# Substitutions in a minibinder against an EF-hand domain-containing protein

The binder covers a largely helical surface of its target, an EF-hand domain-containing protein from jawed vertebrates. Aliphatic and aromatic side chains form a hydrophobic stretch, bordered by polar and charged residues.

Target sequence, possibly one domain of the protein: MLLSQATKPAVSDLESSMLTIIQTFHQYSGQKSNLKKADLKELINNEMNNFIVENDTLDKLFADLDQNGDLEIDFKEFIALIAMVTSACNELFDHQTWTTED

Starting design, an 83-residue minibinder: NERERLRRILKLVRLRAIILALIARNLVRRLGGNPRIRRRIRERALRALRRFVRDVVRDNGVSERTERRFLRLAEDAFMEHFN

This is the structural model for those sequences.
């Protein structure tokens, strides 16, 4: 093998997805490191709209995510949201379950 | 303290109920809103929610009375946002 190719190993699809989650958080939080309510609303509407249509429940969602009451969502709280959404999708998006033939 | 611990658990349970409801509601909409499909998605989401609450209760050792309260509150929160 050529040594130049061996010095840059490719990340896996899973690792790439995790980097995308990190990059997305920082895209919307900017330099301040935390998401305000408006930032979270924008992130959900732009990046998660195939799973969630967020129009009228943001205040309730934000309040429950904001565990320390500082009106901002840190990265750990954002990861908790991602985990909860992914888990719910896993429970509900079993494609073979939702046929009309039953 | 115990009161604050139970409050944190309740917030987690409610958050899970809301998220399940929002995703289930969107899934019903994307599948055309057939009443039979809506009922099946609701029941699947409620089973997942009940399983989550029982797991949290088991991990934290709360009383049966508190478990029943958490289940009731979780299902109420789910239905509020699913309907």

The binder's first helix runs from target Asp64, past Met84 and Val85, to Phe93 and Trp98. Helix 2 meets target Glu91 and Trp98, and helix 3 reaches target Thr57 and Lys60.

All structures and outcomes here come from computation, with none measured in an experiment. Each design is made from and compared with the reference, the best design so far, which is initially the starting sequence.

## Ile19→Gly + Arg40→Phe + Ile41→Tyr

What happens with glycine in helix 1 and two aromatic residues in helix 2?

Result: Predicted affinity decreases sharply. In the reference, Ile19 rests on target Leu61, Met84 and Val85, while Arg40 and Ile41 meet target Trp98. The variant cannot be placed reliably. Glycine removes a hydrophobic side chain and tends to destabilize helices, but its share of the loss is unknown.

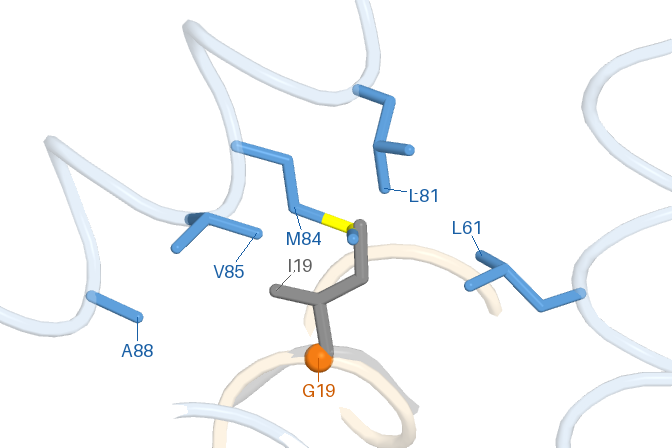
Ile19→Gly near target Leu61, Met84 and Val85, with the old side chain gray, the new residue orange and target residues blue. Throughout, dashed lines are the polar contacts of just the one model drawn; the text counts only contacts that most of the models share.

## Arg30→Leu

How does leucine compare with arginine late in helix 1?

Result: The design comes out behind in the prediction. Either residue only grazes target Asn50, so the contacts do not explain the loss.

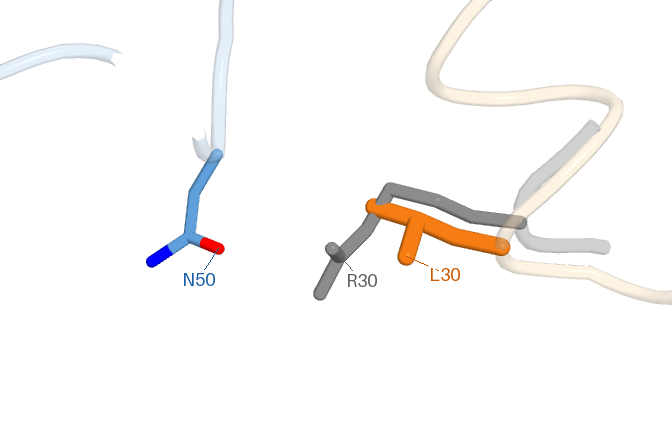
Arg30→Leu beside target Asn50.

## Leu15→Ala

What does trimming a helix 1 leucine to alanine do?

Result: The design is predicted to bind much more tightly and becomes the reference. Leucine lies against target Asp64, Leu65 and Met84; alanine keeps only Met84. Binder Arg8 and Lys11 gain hydrogen bonds to target Gln67 and Asp66, respectively, suggesting that a smaller side chain lets the helix settle against that loop.

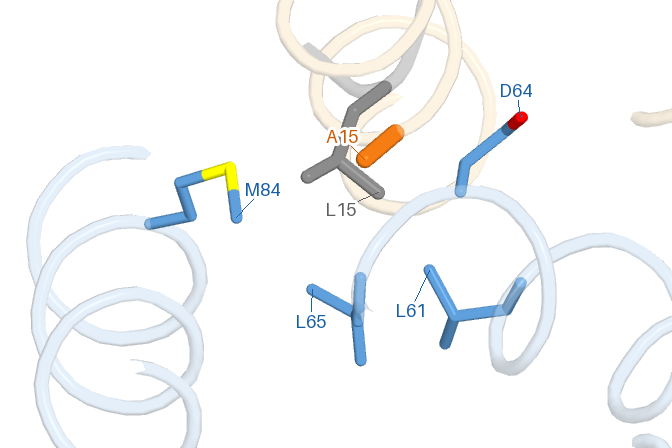
Leu15→Ala with target Asp64, Leu65 and Met84.

## Arg8→Gln + Lys11→Leu + Arg36→Glu

What follows from replacing three basic residues across helices 1 and 2?

Result: The predicted effect is strongly negative. Position 8 loses its hold on target Gln67, and Leu11 cannot reproduce lysine's hydrogen bonds to the target backbone at Ala63 and Asp66. Position 36 gives up only marginal contact with the target's tail. The lost hydrogen bonds are a plausible cause, though no substitution is isolated.

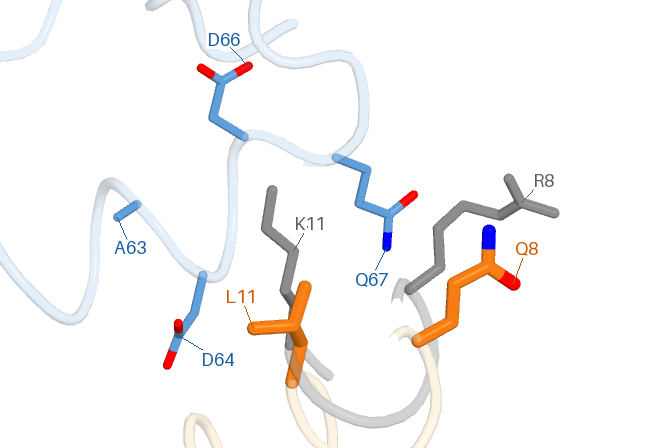
Arg8→Gln + Lys11→Leu near target Ala63, Asp64, Asp66 and Gln67.

## Leu27→Gln

How does a polar amide fare at position 27 of helix 1?

Result: Predicted binding is much weaker. Leucine touches target Leu92, Phe93 and Trp98, whereas glutamine retains only Phe93. This hydrophobic cluster probably offers little to compensate an amide for leaving water.

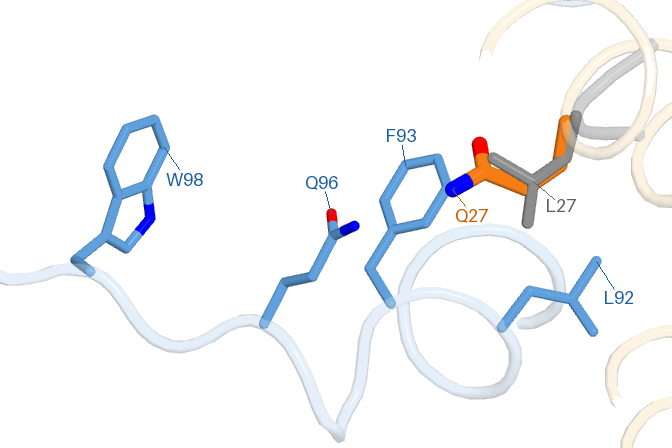
Leu27→Gln among target Leu92, Phe93 and Trp98.

## Arg16→Tyr

What if tyrosine replaces arginine midway along helix 1?

Result: Predicted affinity increases, and Tyr16 joins Ala15 in the reference. Tyrosine preserves the contact with target Met84 and the hydrogen bond to Ser87, and adds target Ala88. Its ring may suit this nonpolar surface better than a flexible, charged chain.

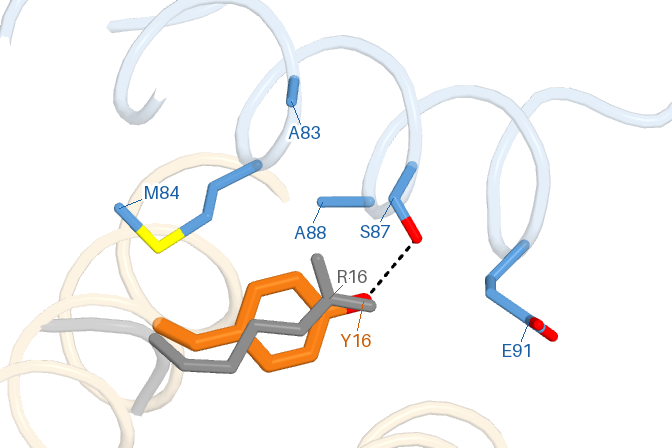
Arg16→Tyr with target Met84, Ser87 and Ala88.

## Ile41→Val

Does one carbon fewer at this helix 2 position matter?

Result: Predicted affinity is essentially unchanged, so the reference stays. Both residues lean on target Trp98, and the extra carbon appears dispensable.

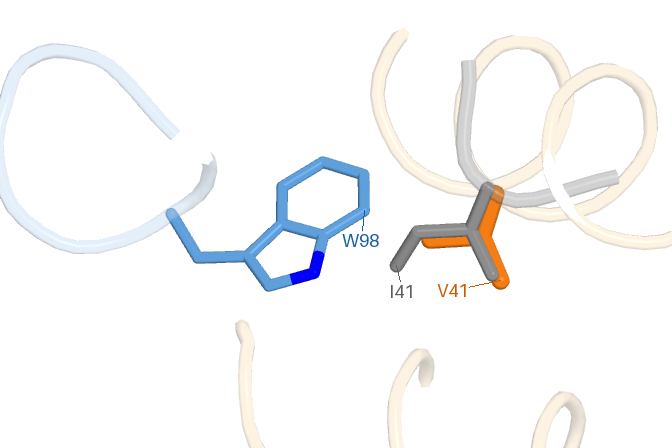
Ile41→Val beside target Trp98.

## Ile23→Val

What does the same shortening do in helix 1?

Result: The design comes out about level in the prediction and is not kept. Valine retains target Leu92 and Phe93 but exchanges Phe51, Ile52 and Val85 for Ala88. The patch seems to accommodate either branched hydrophobic residue.

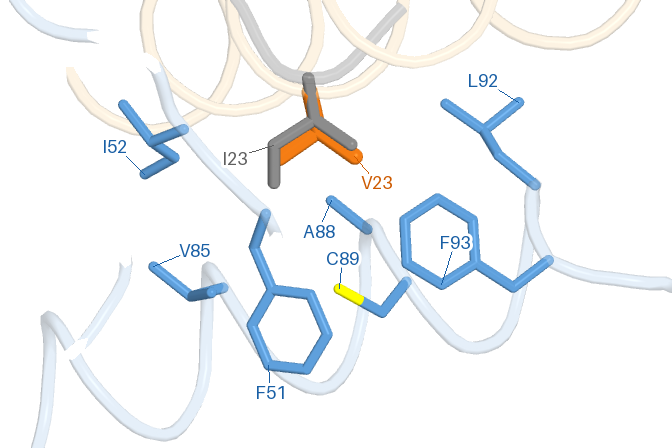
Ile23→Val among target Phe51, Val85, Ala88, Leu92 and Phe93.

## Arg38→Thr + Arg40→Met + Ile41→Val

How does helix 2 respond to losing two charges and shortening an isoleucine?

Result: The predicted effect is neutral, leaving the reference in place. Position 38 makes no lasting target contact in either form, while Met40 and Val41 still meet target Trp98. That contact apparently does not require arginine's charge.

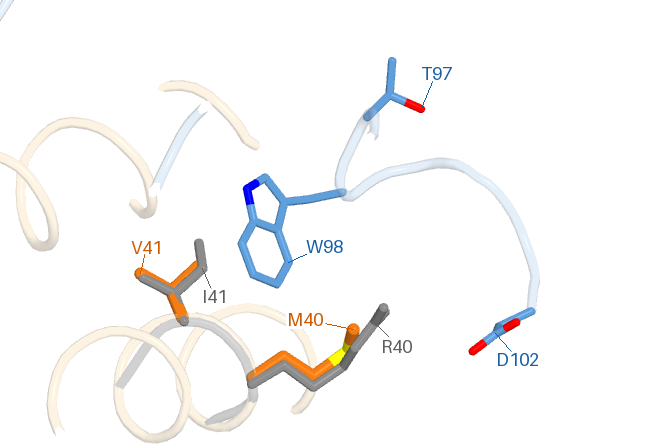
Arg40→Met + Ile41→Val near target Thr97, Trp98 and Asp102.

## Ile23→Arg + Arg40→Leu + Glu80→Tyr

What comes of one substitution in each helix?

Result: The design falls far behind in the prediction. No dependable arrangement of the complex emerges, so its contacts are unknown. Arginine would bring charge to the target's hydrophobic patch around Val85 and Phe93, a likely liability. However, the residues that meet target Trp98 and Lys60 change too.

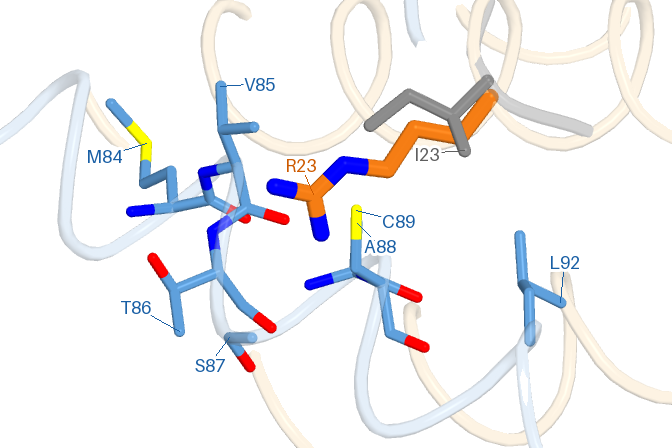
Ile23→Arg, overlaid on the reference pose, near target Val85, Ala88, Cys89 and Leu92.

## Arg25→Lys

Does it matter which basic residue occupies position 25 of helix 1?

Result: Predicted binding stays about the same, and arginine remains. It only brushes target Asn55, and lysine finds no regular partner, so little changes at the interface.

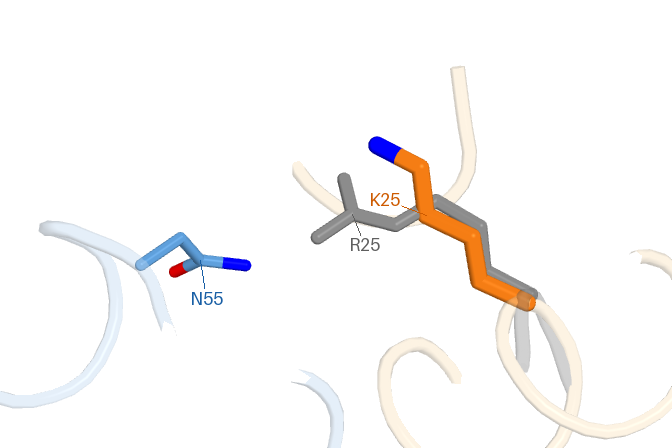
Arg25→Lys near target Asn55.

## Ile19→Val + Ile23→Val + Arg40→Met

What happens when two valines in helix 1 accompany methionine in helix 2?

Result: Predicted affinity holds steady, and the reference stands. Val19 loses target Leu81 but keeps Leu61, Met84 and Val85. Val23 meets target Ala88, Cys89 and Phe93, and Met40 stays on target Trp98. Enough hydrophobic coverage seems to survive.

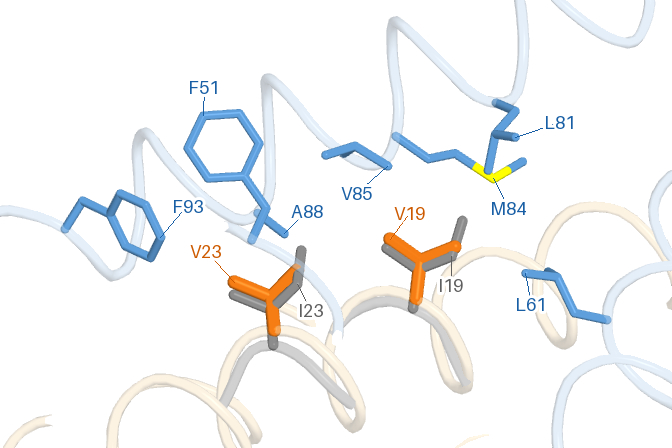
Ile19→Val + Ile23→Val with target Leu61, Met84, Val85, Ala88 and Phe93.

## Arg14→Val + Leu31→Ile + Ala45→Phe

How do two β-branched residues in helix 1 combine with phenylalanine in helix 2?

Result: The design is predicted to bind more weakly. Position 14 trades its salt bridge to target Asp64 for contact with Leu65, and Ile31 scarcely reaches target Trp98. Phe45 presses on target Ala88 and Leu92. The binder shifts, and its Lys11 loses both hydrogen bonds to the target backbone; the new contacts apparently fail to compensate.

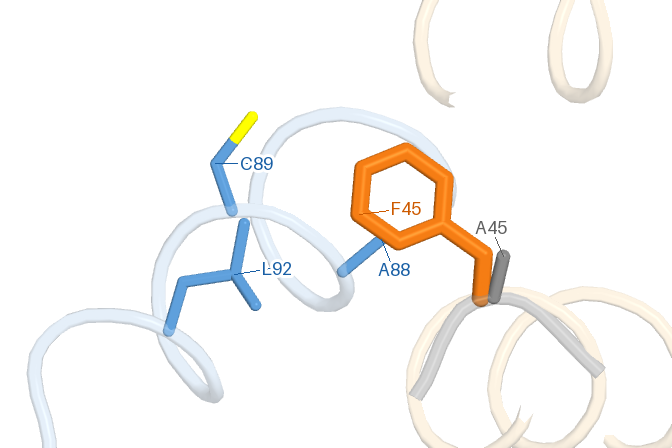
Ala45→Phe near target Ala88, Cys89 and Leu92, with the old binder overlaid on the new pose.

## His81→Leu

What does leucine do near the end of helix 3?

Result: The prediction shows no clear change, so histidine stays. Both side chains sit against target Thr57, suggesting that this contact does not depend on the ring.

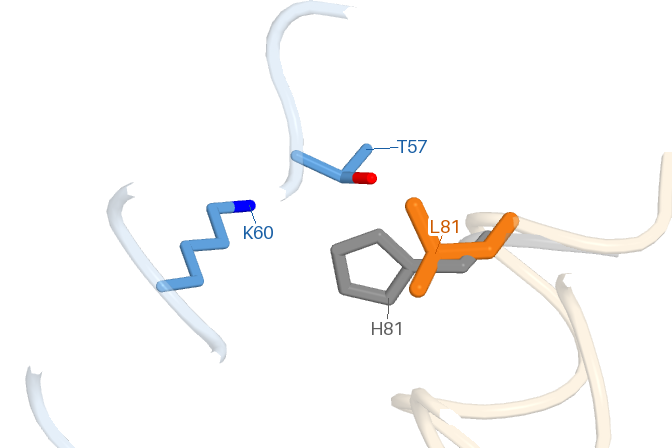
His81→Leu beside target Thr57 and Lys60.

## Ile19→Met + Leu22→Trp + Arg40→Tyr

What if helix 1 takes methionine and tryptophan, and helix 2 takes tyrosine?

Result: Predicted affinity drops steeply. Met19 gains target Ile52 but leaves Met84 and Val85. Trp22 leaves target Thr57 and spreads toward Glu54, Asn55, Leu58 and Leu61, while Tyr40 loses target Trp98. The added bulk may be what shifts the binder, although the three effects cannot be separated.

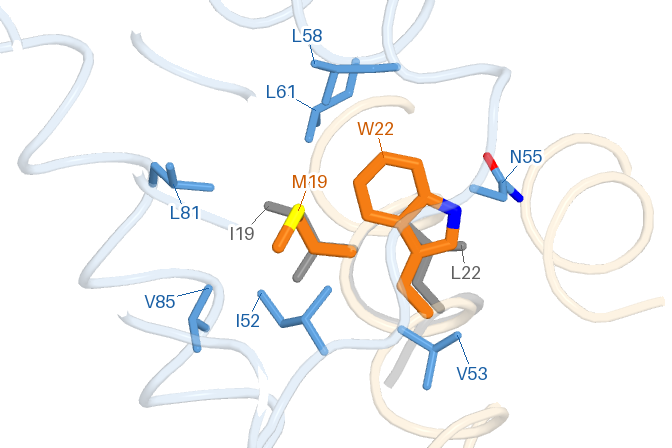
Ile19→Met + Leu22→Trp among target Ile52, Asn55, Leu58, Leu61 and Leu81.

## Leu27→Asp

How does a short acidic side chain fare at position 27?

Result: The design is predicted to bind far more weakly. Of leucine's target partners Leu92, Phe93 and Trp98, aspartate only skims the first. Binder Leu31 and Arg40 also lose target Trp98. Together with the glutamine design, this points to a need for nonpolar character here.

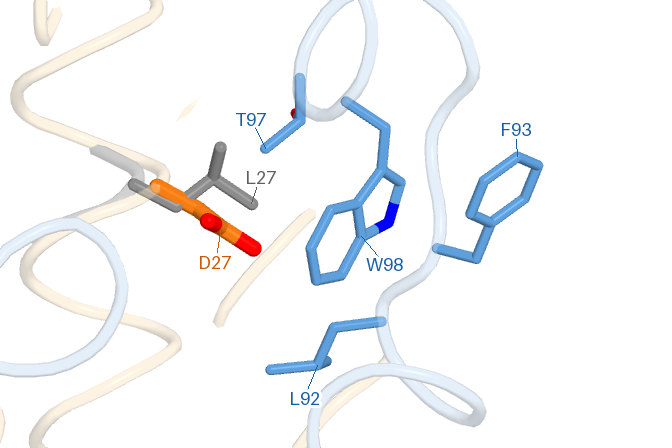
Leu27→Asp with target Leu92, Phe93 and Trp98.

## Leu20→Phe + Leu27→Phe + Glu80→Asp

What do two phenylalanines in helix 1 and a shorter acid in helix 3 bring?

Result: The predicted effect is large and negative. Phe20 adds target Glu91 to Ala88 and Leu92, but Phe27 loses target Trp98, and Asp80 loses the salt bridge to target Lys60. Binder Ile23, between the rings, parts from target Phe51, Leu92 and Phe93. Crowding is one possible explanation.

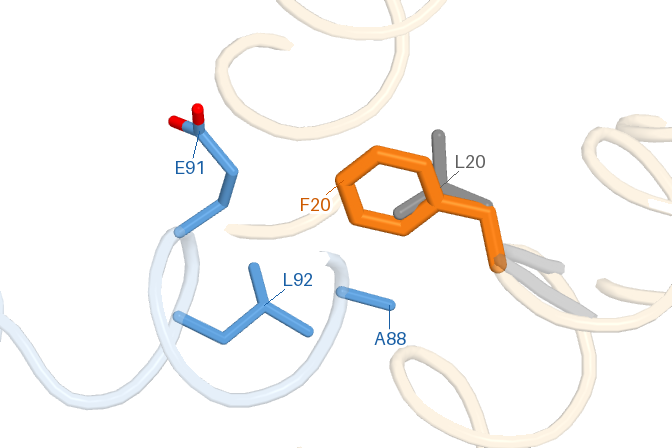
Leu20→Phe beside target Ala88, Glu91 and Leu92.

## Ile23→Val + Asn26→Val + Phe52→His

How do valines a turn apart in helix 1 fare alongside histidine in helix 2?

Result: The design comes out ahead in the prediction, and all three substitutions enter the reference. Position 26 exchanges a hydrogen bond to the backbone of target Asn50 for contact with target Phe51 and Phe93. Val23 touches both rings too, while binder position 52 stays off the interface. Better coverage of these aromatics may explain the gain. Ile23→Val alone is neutral, but neither of its companions is tested separately.

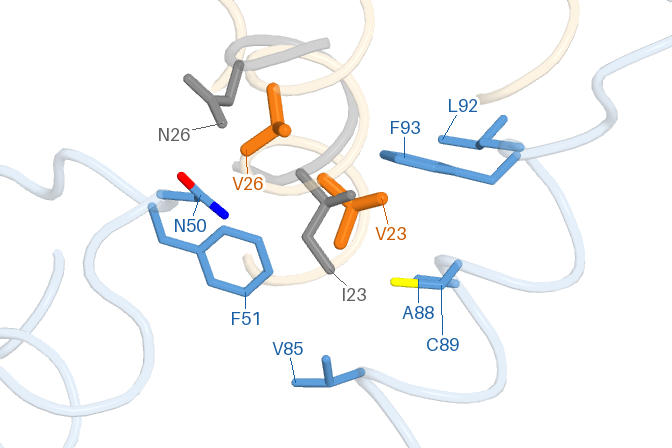
Ile23→Val + Asn26→Val near target Asn50, Phe51, Leu92 and Phe93.

## Glu80→Phe

What happens when an aromatic ring replaces this helix 3 acid?

Result: Predicted affinity hardly moves, and glutamate is retained. The salt bridge to target Lys60 disappears, and phenylalanine makes only glancing contact with target Asp56 and Lys60. That ion pair probably contributes little.

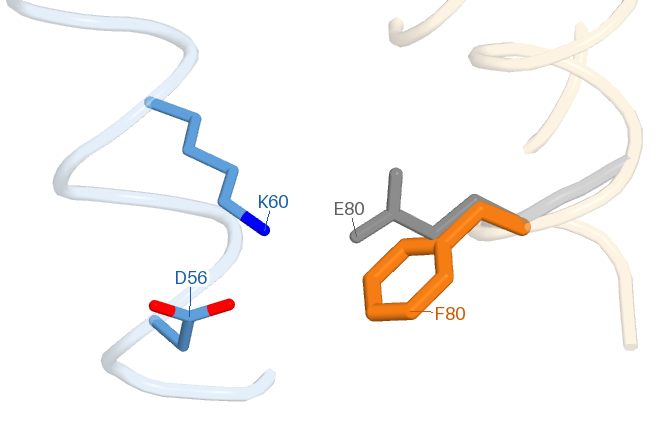
Glu80→Phe near target Asp56 and Lys60.

## The final design

The best design overall carries Leu15→Ala + Arg16→Tyr + Ile23→Val + Asn26→Val + Phe52→His. It is predicted to bind much more tightly than the start, with a confidently modelled interface.

Final sequence: NERERLRRILKLVRAYAIILALVARVLVRRLGGNPRIRRRIRERALRALRRHVRDVVRDNGVSERTERRFLRLAEDAFMEHFN

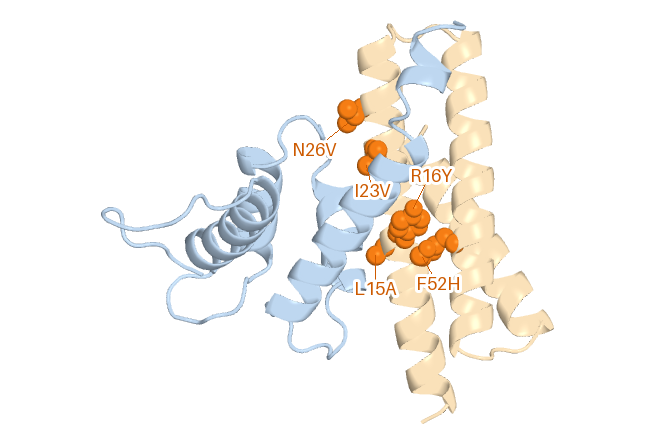
The final complex, with the target pale blue, the binder pale orange and side chains that differ from the start as orange spheres.

## What does this target want from a binder?

The predictions favor a compact hydrophobic face on helix 1. Alanine suits position 15, against target Met84, and tyrosine suits position 16, over target Met84 and Ala88. Isoleucine or valine serves at 19 and 23, and leucine at 27 spans target Leu92, Phe93 and Trp98. Valine at 26 is supported only as part of a combination.

Around this face, the favored designs keep Arg8, Lys11 and Arg14 against the target stretch from Ala63 to Gln67, and keep target Trp98 covered with Leu31 and positions 40 and 41. Modest substitutions at 40 and 41 are tolerated, and 25, 80 and 81 also show some freedom.

The predictions argue against polar or acidic residues at 27 and leucine at 15 or 30. Less certainly, because the evidence comes from combined substitutions, they discourage glycine at 19, charge at 23 and bulky aromatics at 20, 22, 27 or 45.